Replacing Residues in a Nanobody Against a KaiC-like Domain

The target is a KaiC-like domain-containing protein from unclassified Thermoplasmata, possibly just one domain of it.

Target sequence: MTSAEDLFYYQSTLILMPSIEYNNVITQLPKKLSEKKICYVTLNKTKASLIDLFNKAEINTENIVFIDAITKSISQVENTKNCYLVSSPQALTELSIVITEVLQQKFDYLIFDLLTTLMIYQREEEPVIRFISNIVNKIKTSDCKGIFYILNIKKHEALIEESFMVMDKILDSKYITLQEVTQ

The binder is a nanobody, and each chain is numbered sequentially, without an antibody numbering scheme.

Starting design: QVQLVESGGGLAKPGGSLRLSCVATGTGFIMLLVGWYRQAPGKDRELVAEIRPNGDINYADSVKGRFTISRDDAKNAVYLQMSDLKSEDTAVYYCNIEILSLEEDLNAIFEYWGQGTRVTVSS

Structure prediction before any mutation:
């Protein structure tokens, strides 16, 4: 296991993980990006839940701007500082527009947490794949690197395979959670 | 720990009705995507019906107008009301639920399958 610059050398990286490793990955990966400016797109956990988790893991959240596409779908909330709200994970056009606008602020990384949620909310796979391709292309035109989480759930194997075709690099989550070997 | 408990299968006559039930046991989760699948002898498992978190329902063409899926999130339950049953509906029916675990150490989406309940439609 090497530095974040080595792991995320490519413009887009897909992190494939089993469900049981999700909580570990989402806390370990941001630790490798300490002090980097991050645009965090969340479709699985609310921003409030992530902040609580990151604080417990001693991750500094001051450099993170959130795009939260889940909180409005489950509760009554208003926009907050450093958080842009999207109606639901189903609202792909709204989400794409918000990502484009927020990326104008210049970030080192975009983290997409997680692609699996798109299929839970979308009836058809094609709009989801087209959305993913669009976001990857936006990242290529910016000075930003994209990190995309996906769960290894067999029912969603088609999404996993199509995501492989769009990304520059695929990493097994074990490369995020392994300790570095020192000489 | 989540377990799925299925019930309501059995023998029916053509034109008859059955109601399948699936209850996800345990606490500390919410249901996201819920559905019913079936597998007839010698065939692949196929989707029958599913309900997404936003309430969108998808039915297989072969069951539209005859089957109704519903969910009760307070009881962590999923139901399939089968009406106007046909011999081609004979299969093992499986409940499938994707949940969001709210437990601090898990906090992830998990997929569960029921053990299956047999439905036989014969004259």
């Amino acid at each position: 296991m090497t530095s974040a610059e080595d792991l995320f050398y490519y413009q887009s990286t897909l992190i494939l993980m089993p469900s049981i490793e999700y909580n570990n990955v989402i806390t370990q990966l941001p630790k490798k990006l300490s002090e980097k400016k991050i645009c965090y797109v969340t479709l699985n956990k609310t921003k409030a839940s992530l902040i609580d988790l990151f604080n417990k893991a001693e991750i500094n959240t001051e450099n993170i701007v959130f795009i939260d596409a889940i909180t409005k779908s489950i509760s009554q909330v208003e926009n907050t500082k450093n958080c842009y709200l999207v109606s639901s994970p189903q609202a792909l056009t709204e989400l794409s527009i918000v990502i484009t606008e927020v990326l104008q602020q210049k970030f080192d990384y975009l983290i997409f947490d997680l692609l699996t949620t798109l299929m839970i909310y979308q009836r058809e796979e094609e709009p989801v794949i087209r959305f993913i391709s669009n976001i990857v292309n936006k990242i290529k035109t910016s000075d930003c690197k994209g990190i995309f989480y996906i769960l290894n759930i067999k029912k969603h194997e088609a999404l996993i395979e199509e995501s492989f075709m769009v990304m520059d690099k695929i990493l097994d989550s074990k490369y995020i959670t392994l300790q570095e070997v020192t000489q | 720990q989540v377990q799925l408990v299925e019930s309501g299968g059995g023998l029916a006559k053509p034109g008859g009705s059955l109601r399948l039930s699936c209850v996800a046991t345990g606490t500390g989760f919410i249901m996201l995507l819920v559905g019913w699948y079936r597998q007839a002898p010698g065939k692949d498992r196929e989707l029958v019906a599913e309900i997404r978190p936003n309430g969108d329902i998808n039915y297989a063409d072969s069951v539209k107008g005859r089957f109704t899926i519903s969910r009760d999130d307070a009881k962590n339950a999923v139901y399939l009301q089968m009406s106007d049953l046909k011999s081609e509906d004979t299969a093992v029916y499986y409940c499938n639920i994707e949940i969001l675990s709210l437990e601090e150490d898990l906090n992830a989406i998990f997929e569960y399958w029921g053990q299956g309940t047999r439905v036989t439609v014969s004259s």

The target's site includes helix residues S19, I20, Y22, I120 and Y121, strand residue L151, and loops bearing N44, K45, Q122, R123 and I153 through H156. All structures and binding effects here are computed, and none has been tested experimentally. Every replacement is made in the binder, on the running best, which begins as the starting design.

1. If E50->A, P53->G and F110->R are made, is the predicted binder stronger or weaker? Much weaker. E50 forms a salt bridge with target K155, P53 rests against target I120 and Y121, and F110 against target S19 and I20. The mutant has no reliable placement. Losing a charge pair and two nonpolar contacts could explain this, though their shares are unknown.

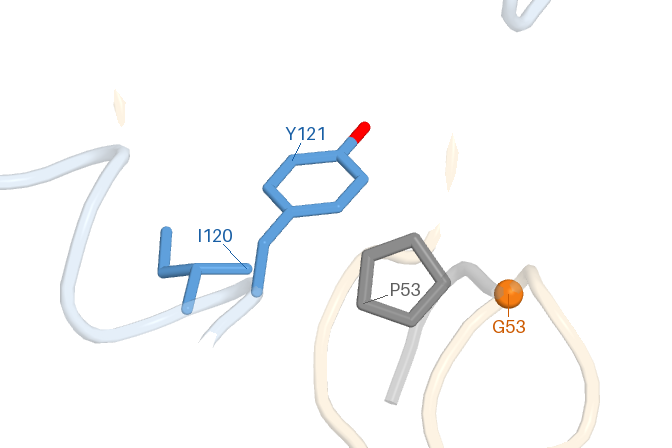
P53->G beside target I120 and Y121, overlaid on the earlier pose, with the old side chain gray, the new one orange and target residues blue. Here and below, any dashes link polar atoms that lie close in one sampled model; the text counts only contacts that most of the models share.

2. Is the L100->V, N107->D, I109->P mutant predicted to at least match the running best? No, it falls far short. L100 only grazes the target, but N107 hydrogen-bonds to target K45, and I109 lies against target N44, I120 and L151 while its backbone bonds to target S19. Proline constrains the backbone and lacks an amide hydrogen, which may help explain why no clear pose emerges.

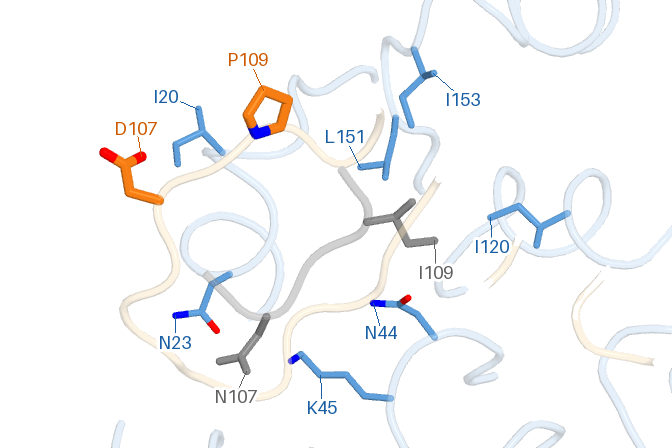
I109->P and N107->D, overlaid on the earlier pose, near target N44, K45, I120 and L151.

3. Are N96->R, E104->W and L106->P bad news for binding? Yes, predicted binding suffers badly, and the pose becomes uncertain. N96 hydrogen-bonds to target K155, where arginine would bring a like charge. Tryptophan cannot keep E104's salt bridge with target K56, and proline at the lightly touching position 106 may bend CDR3. Any of these could contribute.

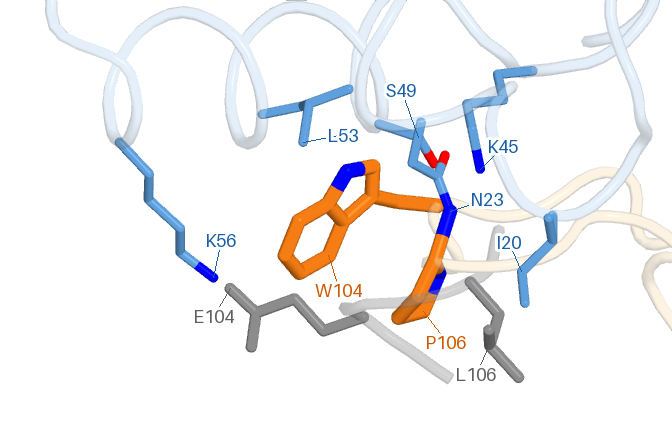
L106->P and E104->W near target I20, N23, K45 and K56.

4. Does E111->I enhance affinity, reduce it or leave it alone? It sharply reduces predicted affinity. E111 lies against target I153, seemingly a good partner for isoleucine, yet the mutant finds no dependable pose. Target K154 and K155 come next along that loop, so the glutamate's charge may matter more than extra nonpolar surface.

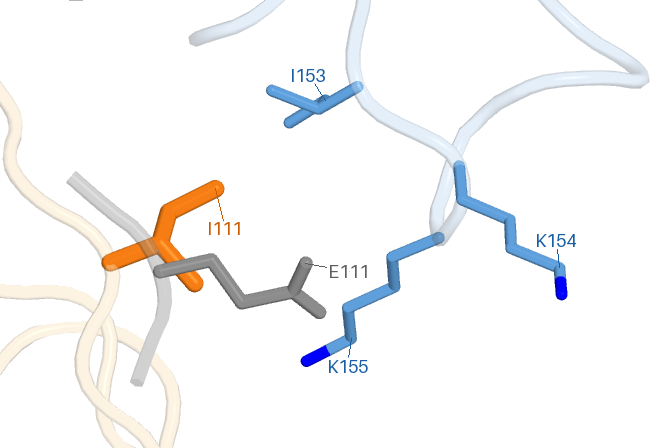
E111->I beside target I153, K154 and K155.

5. Is there any binding benefit from L100->I, L106->Y and I109->K? None; together they are a large predicted liability. Both leucines make only slight contact, whereas I109 nestles against target I120 and L151. A charged lysine probably suits that greasy patch poorly, but with three replacements and no settled pose, the cause stays open.

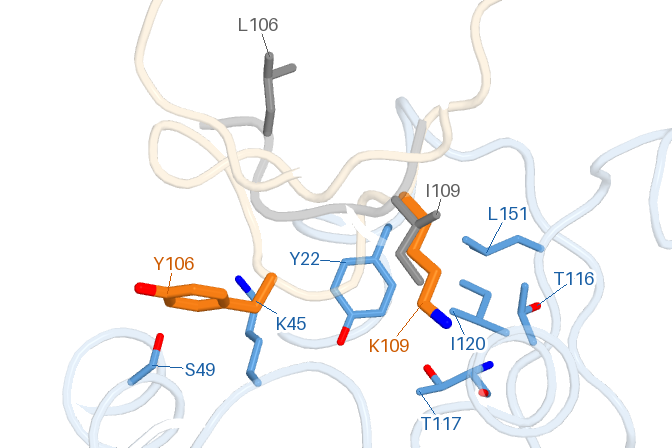
I109->K and L106->Y, overlaid on the earlier pose, near target Y22, K45, I120 and L151.

6. Does the P53->A mutant lose affinity? Yes, the predicted loss is large, and its position on the target is unresolved. Proline's ring presses against target I120 and Y121 and also stiffens CDR2. Alanine offers less surface and less rigidity, and either shortfall could be responsible.

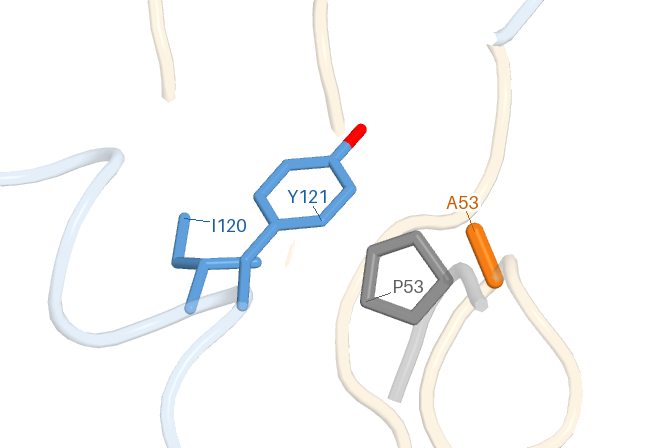
P53->A, overlaid on the earlier pose, beside target I120 and Y121.

7. With R52->I, L106->A and I109->Y, should we expect a stronger or weaker binder? A far weaker one, with no convincing pose. R52 hydrogen-bonds to the backbone of target M119, I120 and Q122, which an isoleucine side chain cannot do. Tyrosine may also crowd I109's place by target I120 and L151, while L106 has little contact to lose.

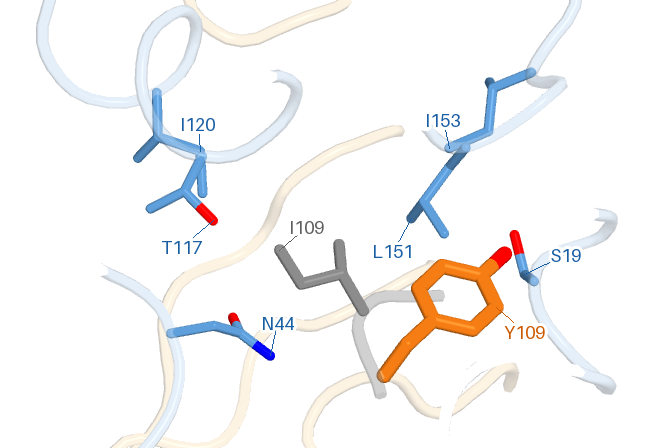
I109->Y among target S19, N44, I120 and L151.

8. Does L33->G meet the bar set by the running best? No, its predicted binding falls well below it. L33 only brushes target I120, K155 and H156, so direct contacts hardly explain why the mutant cannot be placed reliably. Perhaps leucine supports neighboring binder residues, and glycine leaves CDR1 too loose.

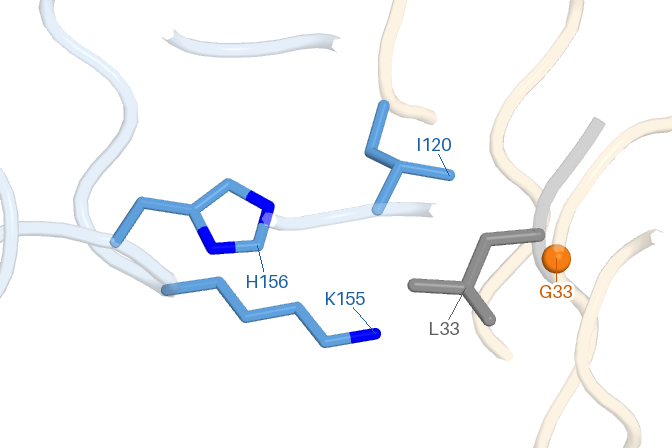
L33->G near target I120, K155 and H156.

9. Do E98->R, N107->H and F110->L spell trouble? Yes, modeled binding suffers greatly and no firm pose remains. E98 pairs with target K155 and hydrogen-bonds to target H156, so arginine may turn attraction into repulsion. N107's bonds to target K45 and F110's fit against target S19 and I20 are also at stake, so no single replacement can be blamed.

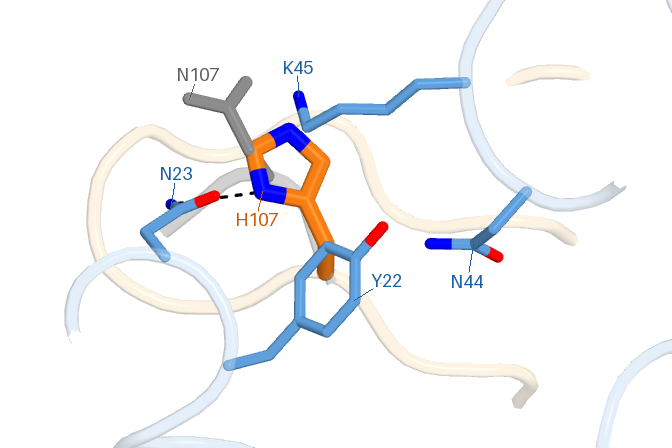
N107->H near target Y22, N23, N44 and K45.

10. Is L100->D enhancing, reducing or neutral for affinity? About neutral, by prediction. Leucine just reaches target N44, and aspartate makes no lasting contact, although binder N107 gains a backbone hydrogen bond to target N23. Position 100 seems peripheral enough to tolerate a charge. The replacement is not kept.

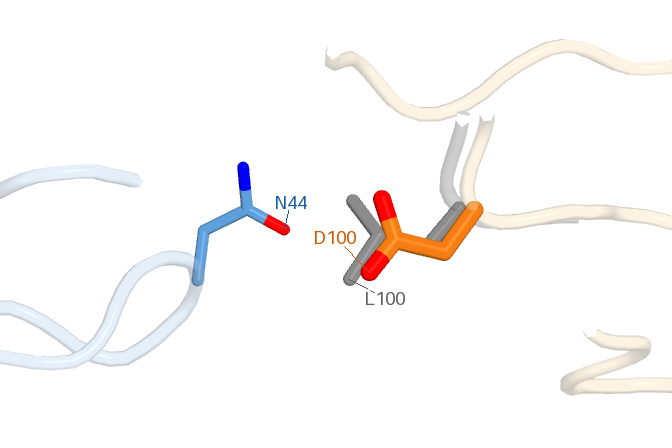
L100->D near target N44.

11. Is anything gained from P53->A, A108->L and E111->D? No, they carry a heavy predicted cost, and the pose is unclear. The original residues touch target I120 and Y121, Y22, and I153, respectively. Since P53->A is very damaging alone, this mutant says little about a larger side chain at 108 or a shorter acid at 111.

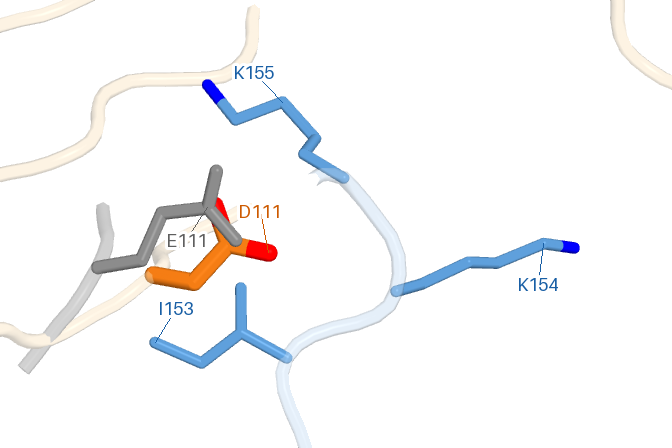
E111->D beside target I153, K154 and K155.

12. Does the L100->I, I109->L, F110->L mutant lose affinity? Yes, predicted affinity drops, though less drastically than in the earlier losses. All three positions stay nonpolar, yet no trustworthy pose results. As position 100 tolerates aspartate, the likelier cause is altered shape at 109, against target I120 and L151, or at 110, against target S19 and I20.

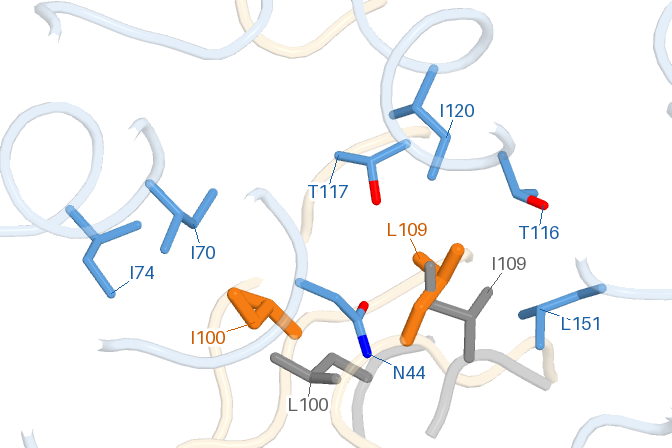
I109->L and L100->I near target N44, T117, I120 and L151.

13. Would R52->L make a stronger or weaker binder? Weaker, in the model, with its placement in doubt. Arginine lies along target Y121, Q122 and R123 and hydrogen-bonds to the backbone there. Leucine keeps some nonpolar bulk but lacks the reach and the polar tip, which suggests that bulk alone is not enough.

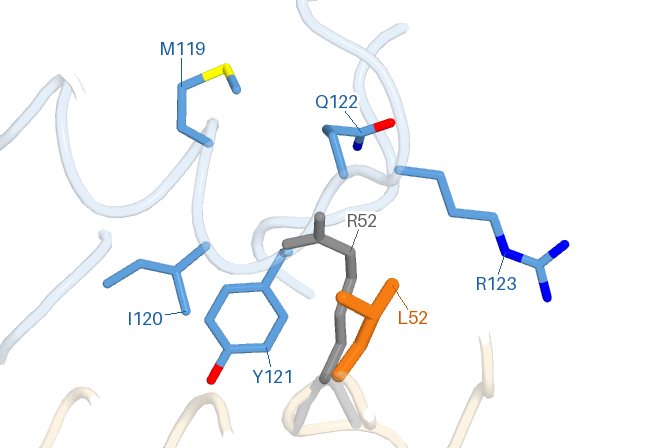
R52->L beside target M119 through R123.

14. Is the A108->V mutant at least as good as the running best? Yes, it is predicted to surpass it. Alanine touches only target Y22, while valine also reaches target S19 and L151, apparently filling spare room with its two extra methyl groups. Nearby, N107's backbone bond shifts from target K45 to N44, and I109 loses touch with that asparagine. This mutant becomes the running best.

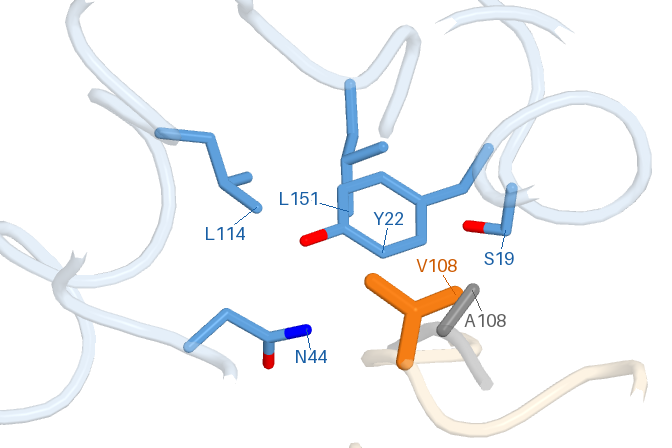
A108->V among target S19, Y22, N44 and L151.

15. Are N107->M, V108->T and F110->S bad news? Yes, expected binding falls steeply, leaving no well-defined pose. Methionine gives up N107's side-chain hydrogen bond to target K45, threonine puts a hydroxyl where valine meets target Y22 and L151, and serine removes the ring against target S19 and I20. Each is a plausible cost.

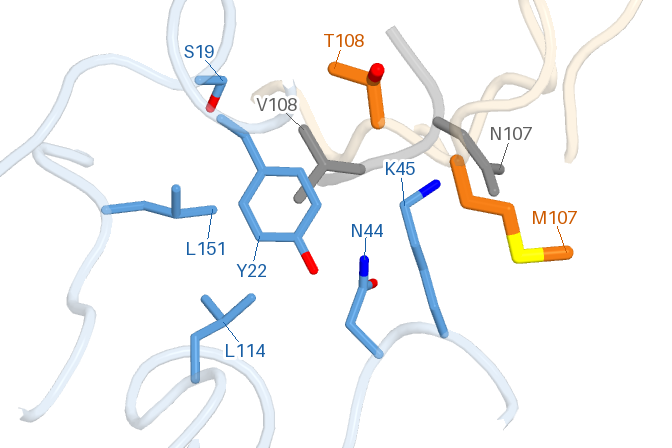
N107->M and V108->T, overlaid on the earlier pose, near target S19, Y22, K45 and L151.

16. Taken together, do I30->T, E98->L and L106->A enhance affinity, reduce it or do neither? They enhance predicted affinity. Position 30 has no stable contact before or after, and A106 gives up leucine's contact with target I20. L98 loses glutamate's bonds to target K155 and H156 but lies against target I120, I153 and K155. Elsewhere, E111 gains contact with target K154, and E104 loses its salt bridge to target K56. Better nonpolar packing at 98 may outweigh the losses, though no mutant isolates it. All three replacements are kept.

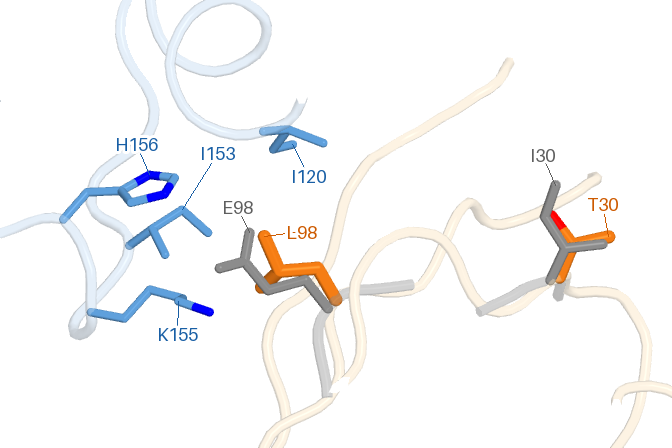
E98->L and I30->T, with target I120, I153, K155 and H156.

The best design overall carries I30->T, E98->L, L106->A and A108->V. It is predicted to bind far better than the start, with moderate confidence in the modeled interface.

Final design: QVQLVESGGGLAKPGGSLRLSCVATGTGFTMLLVGWYRQAPGKDRELVAEIRPNGDINYADSVKGRFTISRDDAKNAVYLQMSDLKSEDTAVYYCNILILSLEEDANVIFEYWGQGTRVTVSS

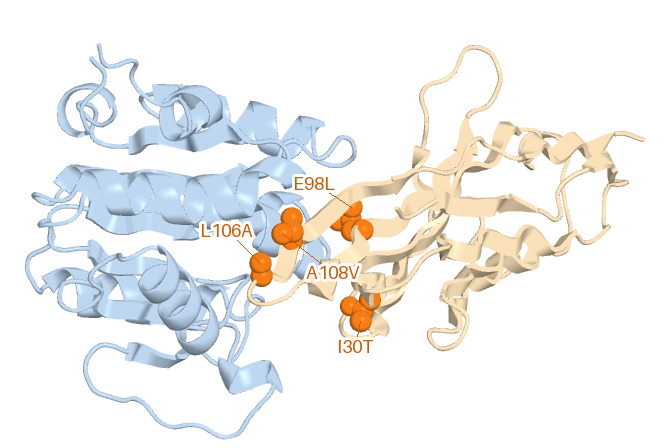
The final complex, with the target pale blue, the binder pale orange and side chains that differ from the start as orange spheres.

The predictions favor a binder that covers the target's nonpolar patches with closely fitting side chains. Valine at 108 suits target S19 and Y22, and P53 suits target I120 and Y121. L98, I109 and F110 extend that cover to target I153, L151 and I20, though their replacements are tested only in combination.

Around this core, the predictions favor polar partners. Target K155 is met by binder Y37, E50 and N96, the backbone of target K154 and K155 by E111, and target Q122 and R123 by R52. The models argue against shrinking P53, stripping L33 to glycine, or making R52 or E111 nonpolar. With less certainty, they also discourage positive charges near target K155, and proline, lysine or tyrosine at 109.